The starting design is a 66-residue minibinder against ClpS, the adapter protein of the ATP-dependent Clp protease, from Gammaproteobacteria.

Target sequence: MTFRQNDNFSTKLSSEDTDSSKPDAHHEDGLVVQEAMPELKEPPMYQVVLLNDDFTPMEFVVEVLLKFFSKDKVQATQIMLQVHHEGKGICGKYTCEIAETKVNQVNEYSRENSHPLMTIMEKSE

Starting design: DPLDIEELRELAVEYLREDLEEYRRARGEDEEAARRILRRMRNIIEYFYKQYGFSAEEILARIAEQ

The two are predicted to dock like this:
């Protein structure tokens, strides 16, 4: 069980002596703490991915990358080319909550501008 | 690593060469795919002319050189 404050863990873990198996065998009442606090690990990361379509102008794809993903013009053009050539392109890597926000922002912005451009999020390894 | 503008042009040329090969395979077999490939190539060439001033004629010549 984890601290369920939101979709991202923000809990700071005090120092624990943890090996590949949990050293929780040493405690009497510490089992509850271990169950409430997952092992200290980096949160899972997600990639926001642009999907190719035949209708969205290249200029709009570049604009989206500049506006939402902090790319410069050359970087954005490179990603736009990748989207067209490979069918998809990676816009950035974020925690789940931030990736979700980016996906929603881009998809809504595209609709507001009458373009079918879509982004998705994929778990990053 | 971020590319500079010249490296970006060379990347576009490489992708266009691959598109040309894909077009050659699709032509006469899958006309919708062939049309889609040509549209993609045209859009890339026009984008680079508009945004970077790269001559369409020069890009087409580079594609032909392999």
């Amino acid at each position: 069980m984890t601290f369920r404050q939101n979709d991202n863990f923000s809990t700071k873990l005090s120092s624990e002596d943890t090996d590949s198996s949990k050293p929780d065998a040493h405690h009497e009442d510490g089992l509850v703490v271990q169950e409430a606090m997952p092992e200290l690990k980096e949160p899972p990361m997600y990639q926001v991915v642009l999907l190719n379509d035949d209708f969205t102008p290249m200029e709009f794809v570049v604009e989206v990358l500049l506006k939402f993903f902090s790319k410069d013009k050359v970087q954005a053009t490179q990603i736009m080319l990748q989207v067209h050539h490979e069918g998809k392109g990676i816009c950035g890597k974020y925690t789940c909550e931030i990736a979700e926000t980016k996906v929603n922002q881009v998809n809504e912005y595209s609709r507001e501008n009458s373009h079918p451009l879509m982004t998705i999020m994929e778990k990053s390894e | 690593d971020p590319l500079d503008i010249e490296e970006l042009r060379e990347l576009a040329v490489e992708y266009l060469r691959e598109d040309l090969e894909e077009y050659r395979r699709a032509r006469g077999e899958d006309e919708e795919a062939a049309r889609r490939i040509l549209r993609r190539m045209r859009n890339i060439i026009e984008y680079f002319y508009k945004q970077y001033g790269f001559s369409a004629e020069e890009i087409l010549a580079r594609i032909a050189e392999q």

Two binder helices lie across a mostly helical face of the target. On the first, L8, L11, Y15 and E18 follow the target from V74 to H85. On the second, I44, Y47 and F48 cover a largely nonpolar patch formed by target M58, V62, T77, M80 and L81, while Q51 and Y52 meet target K73.

All structures and binding effects described here are computed, not measured. Each round edits the working design, the best so far, and its edits are discarded unless stated otherwise.

## Round 1

The edits are R to L at position 40, which rests against target H84, and I to N at position 44, which contacts target M58 and L81. Given these edits, the model expects greatly diminished binding. No reliable pose emerges, so neither edit's part can be traced.

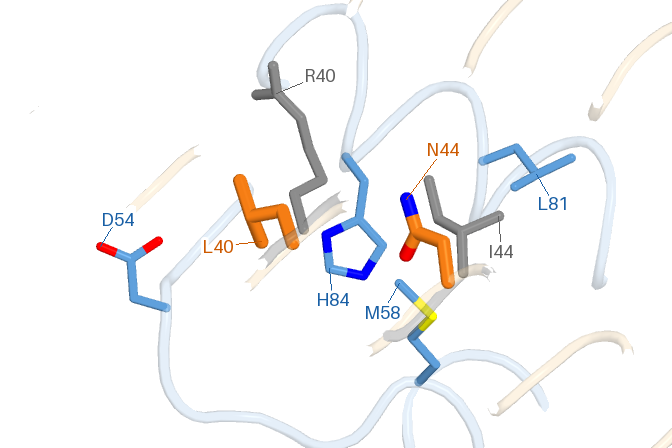
R to L at position 40 and I to N at 44, overlaid on the earlier pose near target D54, M58, L81 and H84, with old side chains gray, new ones orange and target residues blue. Each close-up shows one of several predicted models, with close polar atoms joined by dashes; only those that persist from model to model count as bonds in the text.

## Round 2

I to N at position 44 recurs, with Q to V at position 51, which hydrogen-bonds to target K73. The pair is predicted to be about neutral for affinity. N44 keeps target M58 but loses L81, and V51 touches target K73 without hydrogen bonds. The contacts do not explain why these losses are tolerated.

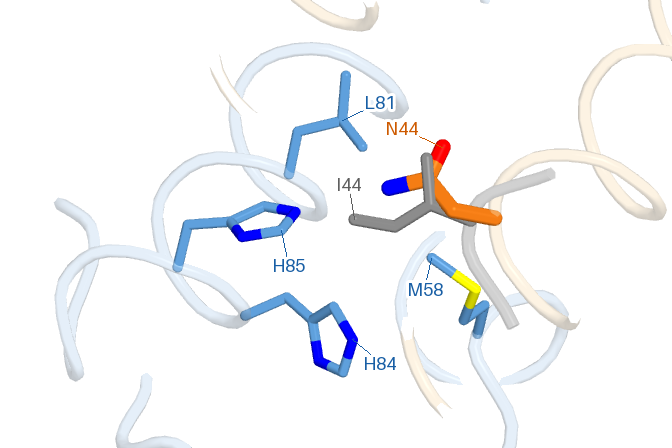
I to N at position 44, with target M58, L81, H84 and H85.

## Round 3

N to A at position 43 replaces a neighbor of target M58, and F to Y at position 48 alters a ring lying on target T77 and L81. The expectation is that binding weakens sharply. The binder cannot be placed with confidence. A hydroxyl may be costly beside a nonpolar surface, but the shortening at position 43 could also matter.

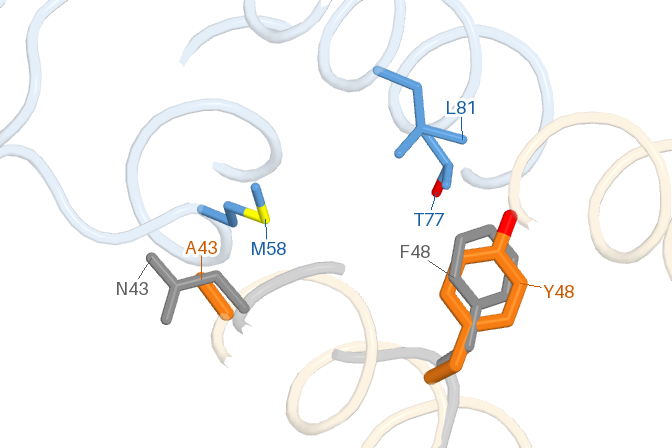
F to Y at position 48 and N to A at 43, with target M58, T77 and L81.

## Round 4

R to I at position 36, which grazes target D54, accompanies I to N at position 44, over target M58 and L81. The model expects diminished binding. I36 has no stable partner, and N44 again loses target L81. Since round 2 tolerates N44, removing a positive charge near target D54 may contribute.

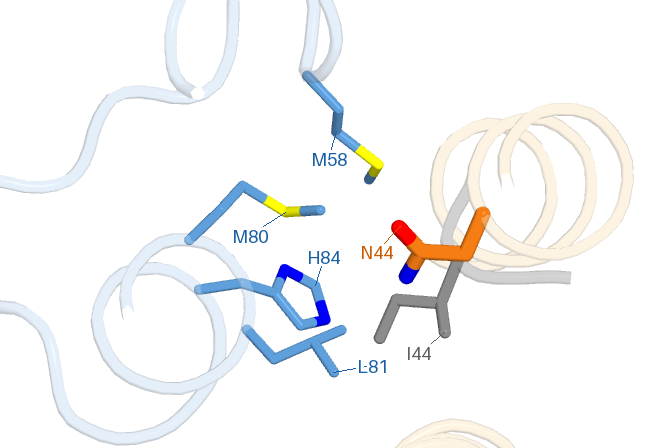
I to N at position 44, with target M58, M80, L81 and H84.

## Round 5

The edits are D to Y at position 4, a loop residue just reaching target V74, and L to R at position 8, seated among target V74, T77 and Q78. They greatly reduce predicted affinity, and no dependable pose results. A long, charged arginine plausibly fits the leucine's site poorly, although its effect is not isolated.

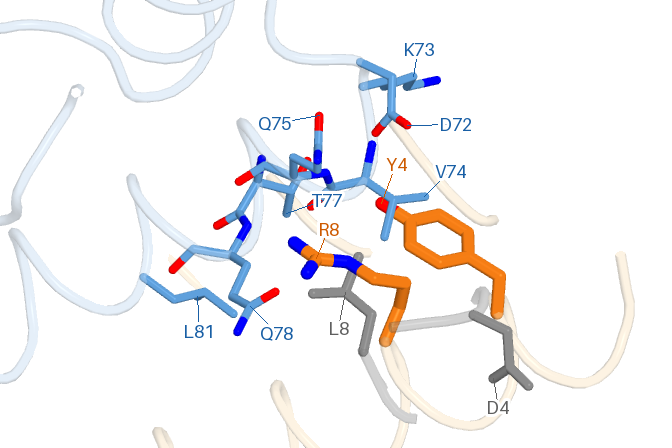
L to R at position 8 and D to Y at 4, overlaid on the earlier pose near target V74, T77 and Q78.

## Round 6

L to M at position 3, beside target Q78, comes with E to N at position 18, which lies against target H85 and hydrogen-bonds to it. Binding is expected to weaken. M3 retains its contact, whereas the shorter N18 only brushes the histidine, making the lost hydrogen bond a likely contributor.

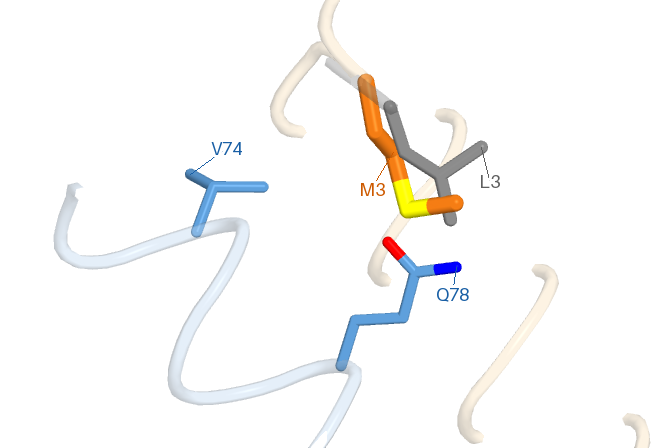
L to M at position 3, with target V74 and Q78.

## Round 7

The edits are L to Q at position 11, against target Q78, and Y to F at position 52, which contacts target K73 and hydrogen-bonds to T77. The model expects essentially unaltered binding. Q11 makes only a glancing contact, while F52 lies against both of the tyrosine's partners. The ring at position 52 appears to matter more than its hydroxyl.

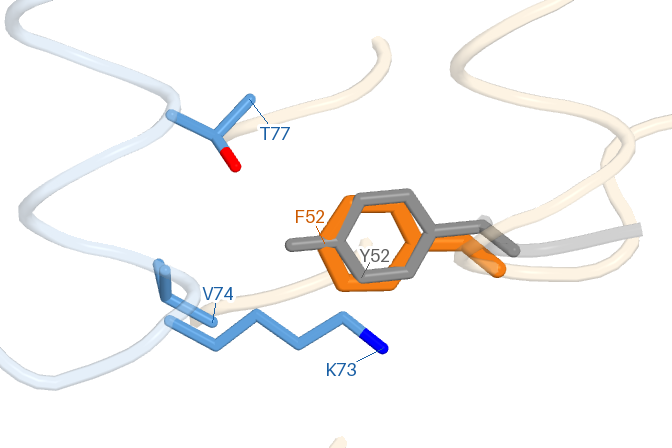
Y to F at position 52, with target K73, V74 and T77.

## Round 8

Y to F at position 15, over target L81 and H85, is paired with Y to D at position 52, beside target K73 and T77. The edits reduce predicted affinity. F15 keeps both contacts, but D52 disengages, the pose shifts, and Q51 loses its backbone hydrogen bond to target K73. Loss of the ring at position 52 is the likelier cause.

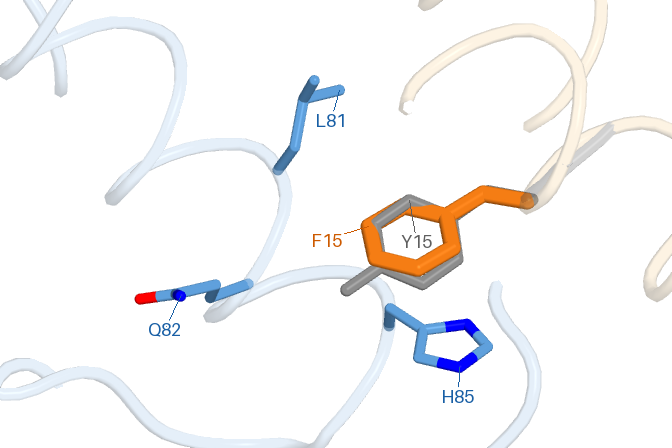
Y to F at position 15, with the old binder overlaid on the new pose near target L81, Q82 and H85.

## Round 9

L to Q at position 11, next to target Q78, returns with E to T at position 18, the hydrogen-bond partner of target H85. The prediction is weaker binding. Q11 gains a hydrogen bond to target Q78, but T18 touches the histidine without one. Y47 also loses its packing against target T77, and Q51 its backbone bond to target K73. As in round 6, the missing bond to the histidine may be responsible.

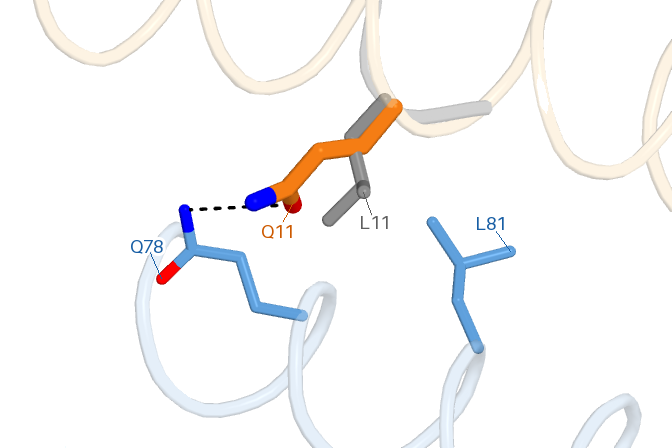
L to Q at position 11, with target Q78 and L81.

## Round 10

The edits are D to N at position 1, which has no stable target contact, and Y to F at position 47, which touches target M58, E59, V62, T77 and M80 and hydrogen-bonds to T77. The model expects greatly improved binding, and both edits enter the working design. N1 remains free. F47 keeps the same neighbors without the hydrogen bond, and Q51 loses a bond to target K73. The site probably favors a plain ring because burying a hydroxyl costs more in lost hydration than its bond returns.

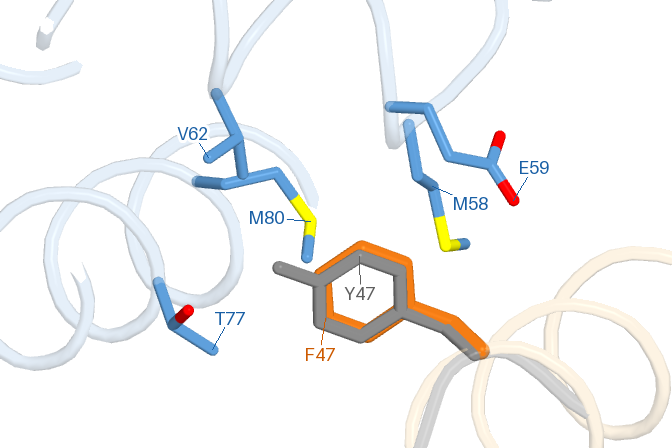
Y to F at position 47, with the old binder overlaid on the new pose near target M58, E59, V62, T77 and M80.

## Round 11

E to F at position 14, which lacks a steady partner, accompanies F to Y at position 47, in the nonpolar patch. The pair greatly reduces predicted affinity. F14 makes no lasting contact. The hydrogen bonds lost in round 10 return, while E18 leaves target H85. Together the two rounds point to a preference for phenylalanine at position 47, although neither changes it alone.

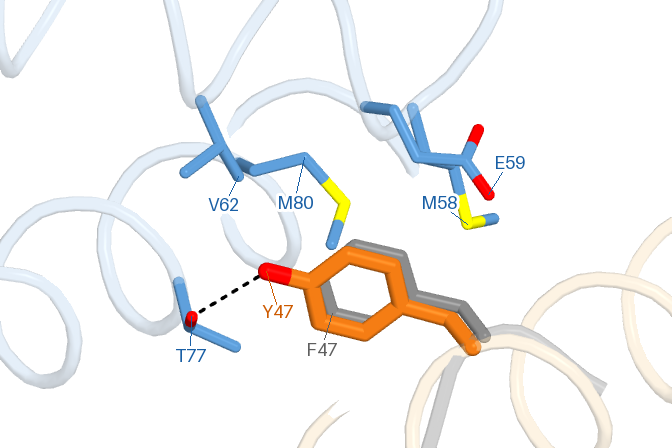
F to Y at position 47, with target M58, E59, V62, T77 and M80.

## Round 12

The edits are E to K at position 18, bonded to target H85, and F to R at position 47, among target M58, V62 and M80. Binding is expected to be much weaker. The model finds no trustworthy pose. A charge in the nonpolar patch is a likely penalty, and the charge reversal at position 18 may add to it.

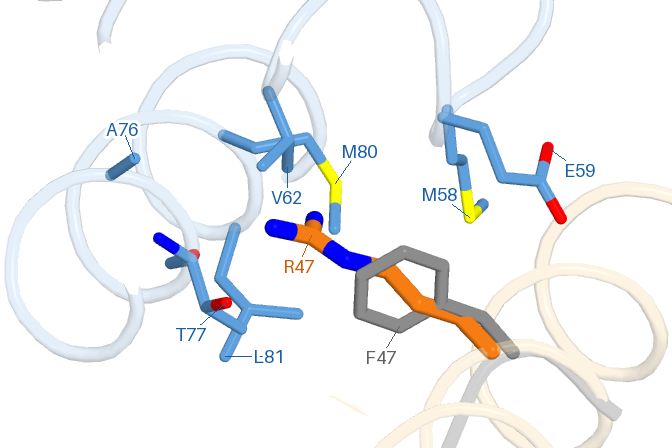
F to R at position 47, overlaid on the earlier pose near target M58, E59, V62, T77 and M80.

## Round 13

R to L at position 40, now only skimming target M58 and H84, comes with K to R at position 50, currently without a stable partner. The model expects improved binding, and both edits are carried forward. L40 settles against target H84 and H85, and R50 forms a salt bridge with target E59. D19 replaces E18 as the hydrogen-bond partner of target H85, L11 regains target Q78, and Q51 recovers its bond to target K73. Both nonpolar packing and charge pairing may contribute.

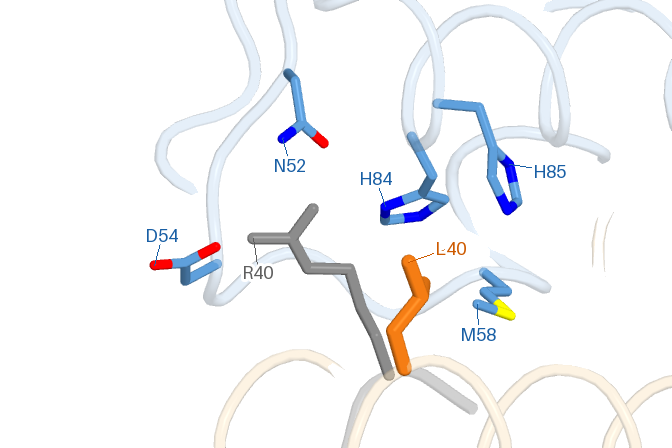
R to L at position 40, with target D54, M58, H84 and H85.

## Round 14

The edits are L to N at position 40, against target H84 and H85, and I to L at position 44, against target M58 and L81. They lower predicted affinity. L44 keeps both partners, but N40 leaves the histidines and scarcely reaches target M58. Among other rearrangements, R36 loses a salt bridge with target D54. The smaller, polar asparagine probably cannot replace the leucine's packing.

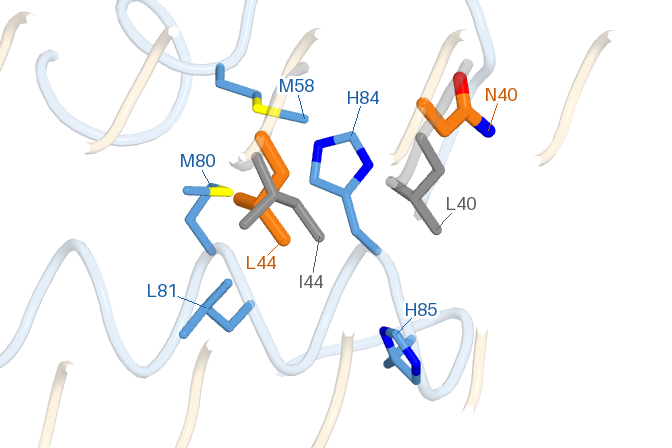
I to L at position 44 and L to N at 40, with target M58, M80, L81, H84 and H85.

## Round 15

N to T at the unengaged position 1 accompanies Y to Q at position 52, which now lies against target K73 and T77 and hydrogen-bonds to both, to K73 through that residue's backbone. The expectation is far weaker binding. Neither new residue holds a contact, and Q51 loses its packing and backbone bond with target K73, although E18 bonds to target H85 again. The ring seems to steady this end of the helix.

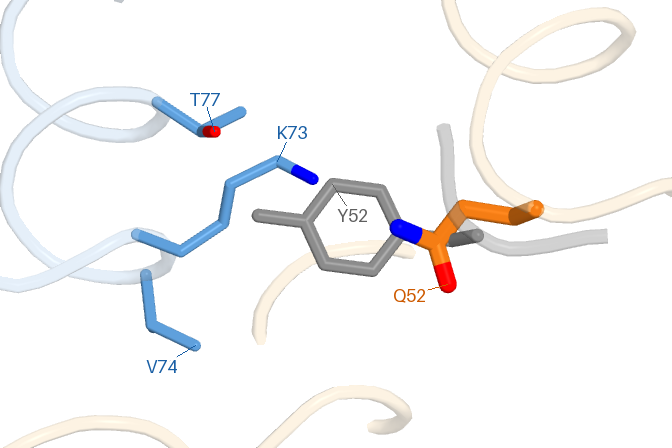
Y to Q at position 52, with target K73, V74 and T77.

## Round 16

The edits are L to I at position 3, touching target Q78, and R to F at position 9, which has no regular partner. The model expects improved binding, and both join the working design. I3 reaches target V74 as well as Q78, while F9 stays unengaged. Isoleucine's branching may fit better beside the valine, though an indirect effect of F9 cannot be excluded.

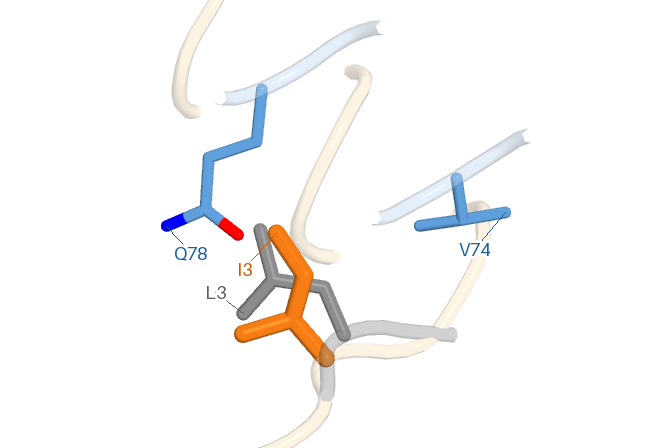
L to I at position 3, with target V74 and Q78.

## Round 17

R to F at position 50, salt-bridged to target E59, is combined with Y to R at position 52, on target K73 and T77. The edits sharply reduce predicted affinity and leave the pose uncertain. Phenylalanine cannot form the salt bridge, and R52 would bring a like charge near target K73. Either could explain the decline.

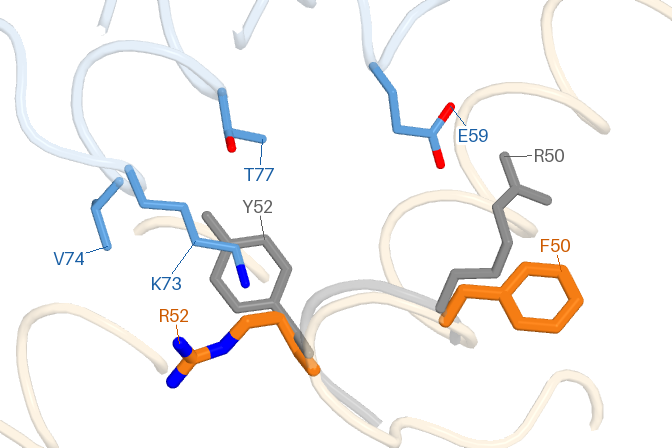
Y to R at position 52 and R to F at 50, overlaid on the earlier pose near target E59, K73, V74 and T77.

## Round 18

The edits are L to I at position 11, against target Q78, and Y to E at position 52, against target K73 and T77. Binding is expected to weaken greatly. E52 forms a salt bridge with target K73, but I11 hardly reaches its partner, F48 loses target T77, and D19 and L40 lose target H85. A charge pair apparently does not substitute for the ring's packing.

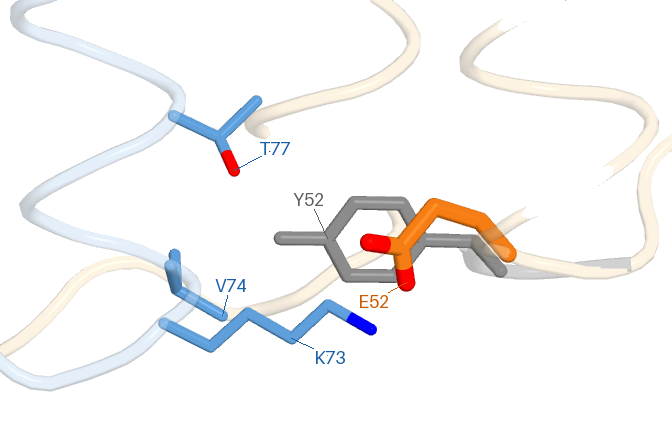
Y to E at position 52, with target K73, V74 and T77.

## The final design and the target's preferences

The best design is that of round 16, predicted to bind far better than the start. It carries N1, I3, F9, L40, F47 and R50.

Final design: NPIDIEELFELAVEYLREDLEEYRRARGEDEEAARRILRLMRNIIEFFYRQYGFSAEEILARIAEQ

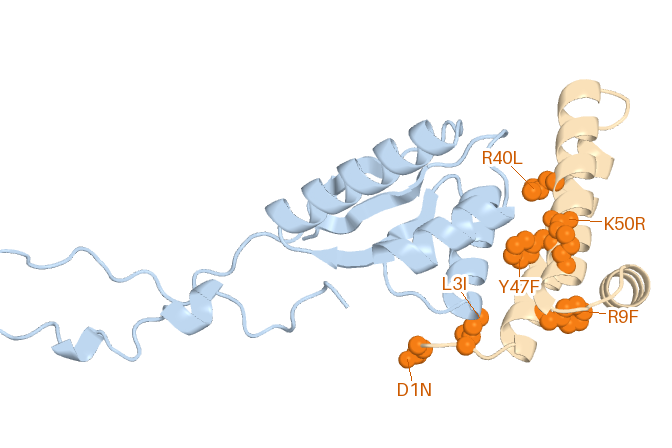
The whole final complex, with the target pale blue, the binder pale orange and side chains that differ from the start as orange spheres.

The predictions favor a nonpolar center on the binder: F47 against target M58, V62, T77 and M80, with F48 and I44 beside it covering target L81. They favor an aromatic ring at position 52 against target K73 and T77, where tyrosine and phenylalanine appear comparable. Aliphatic side chains suit the flanks, with I3 and L8 on target V74 and Q78, and L40 on target H84 and H85. The favored polar contacts are R50 with target E59 and an acidic residue at position 18 or 19 hydrogen-bonded to target H85.

The predictions disfavor a hydroxyl or arginine at position 47 and nonaromatic polar or charged residues at 52, even when these add a hydrogen bond or salt bridge. On thinner evidence, they also disfavor tyrosine at 48, arginine at 8 and asparagine at 40. Because the edits all come in pairs, each single-position preference remains an inference.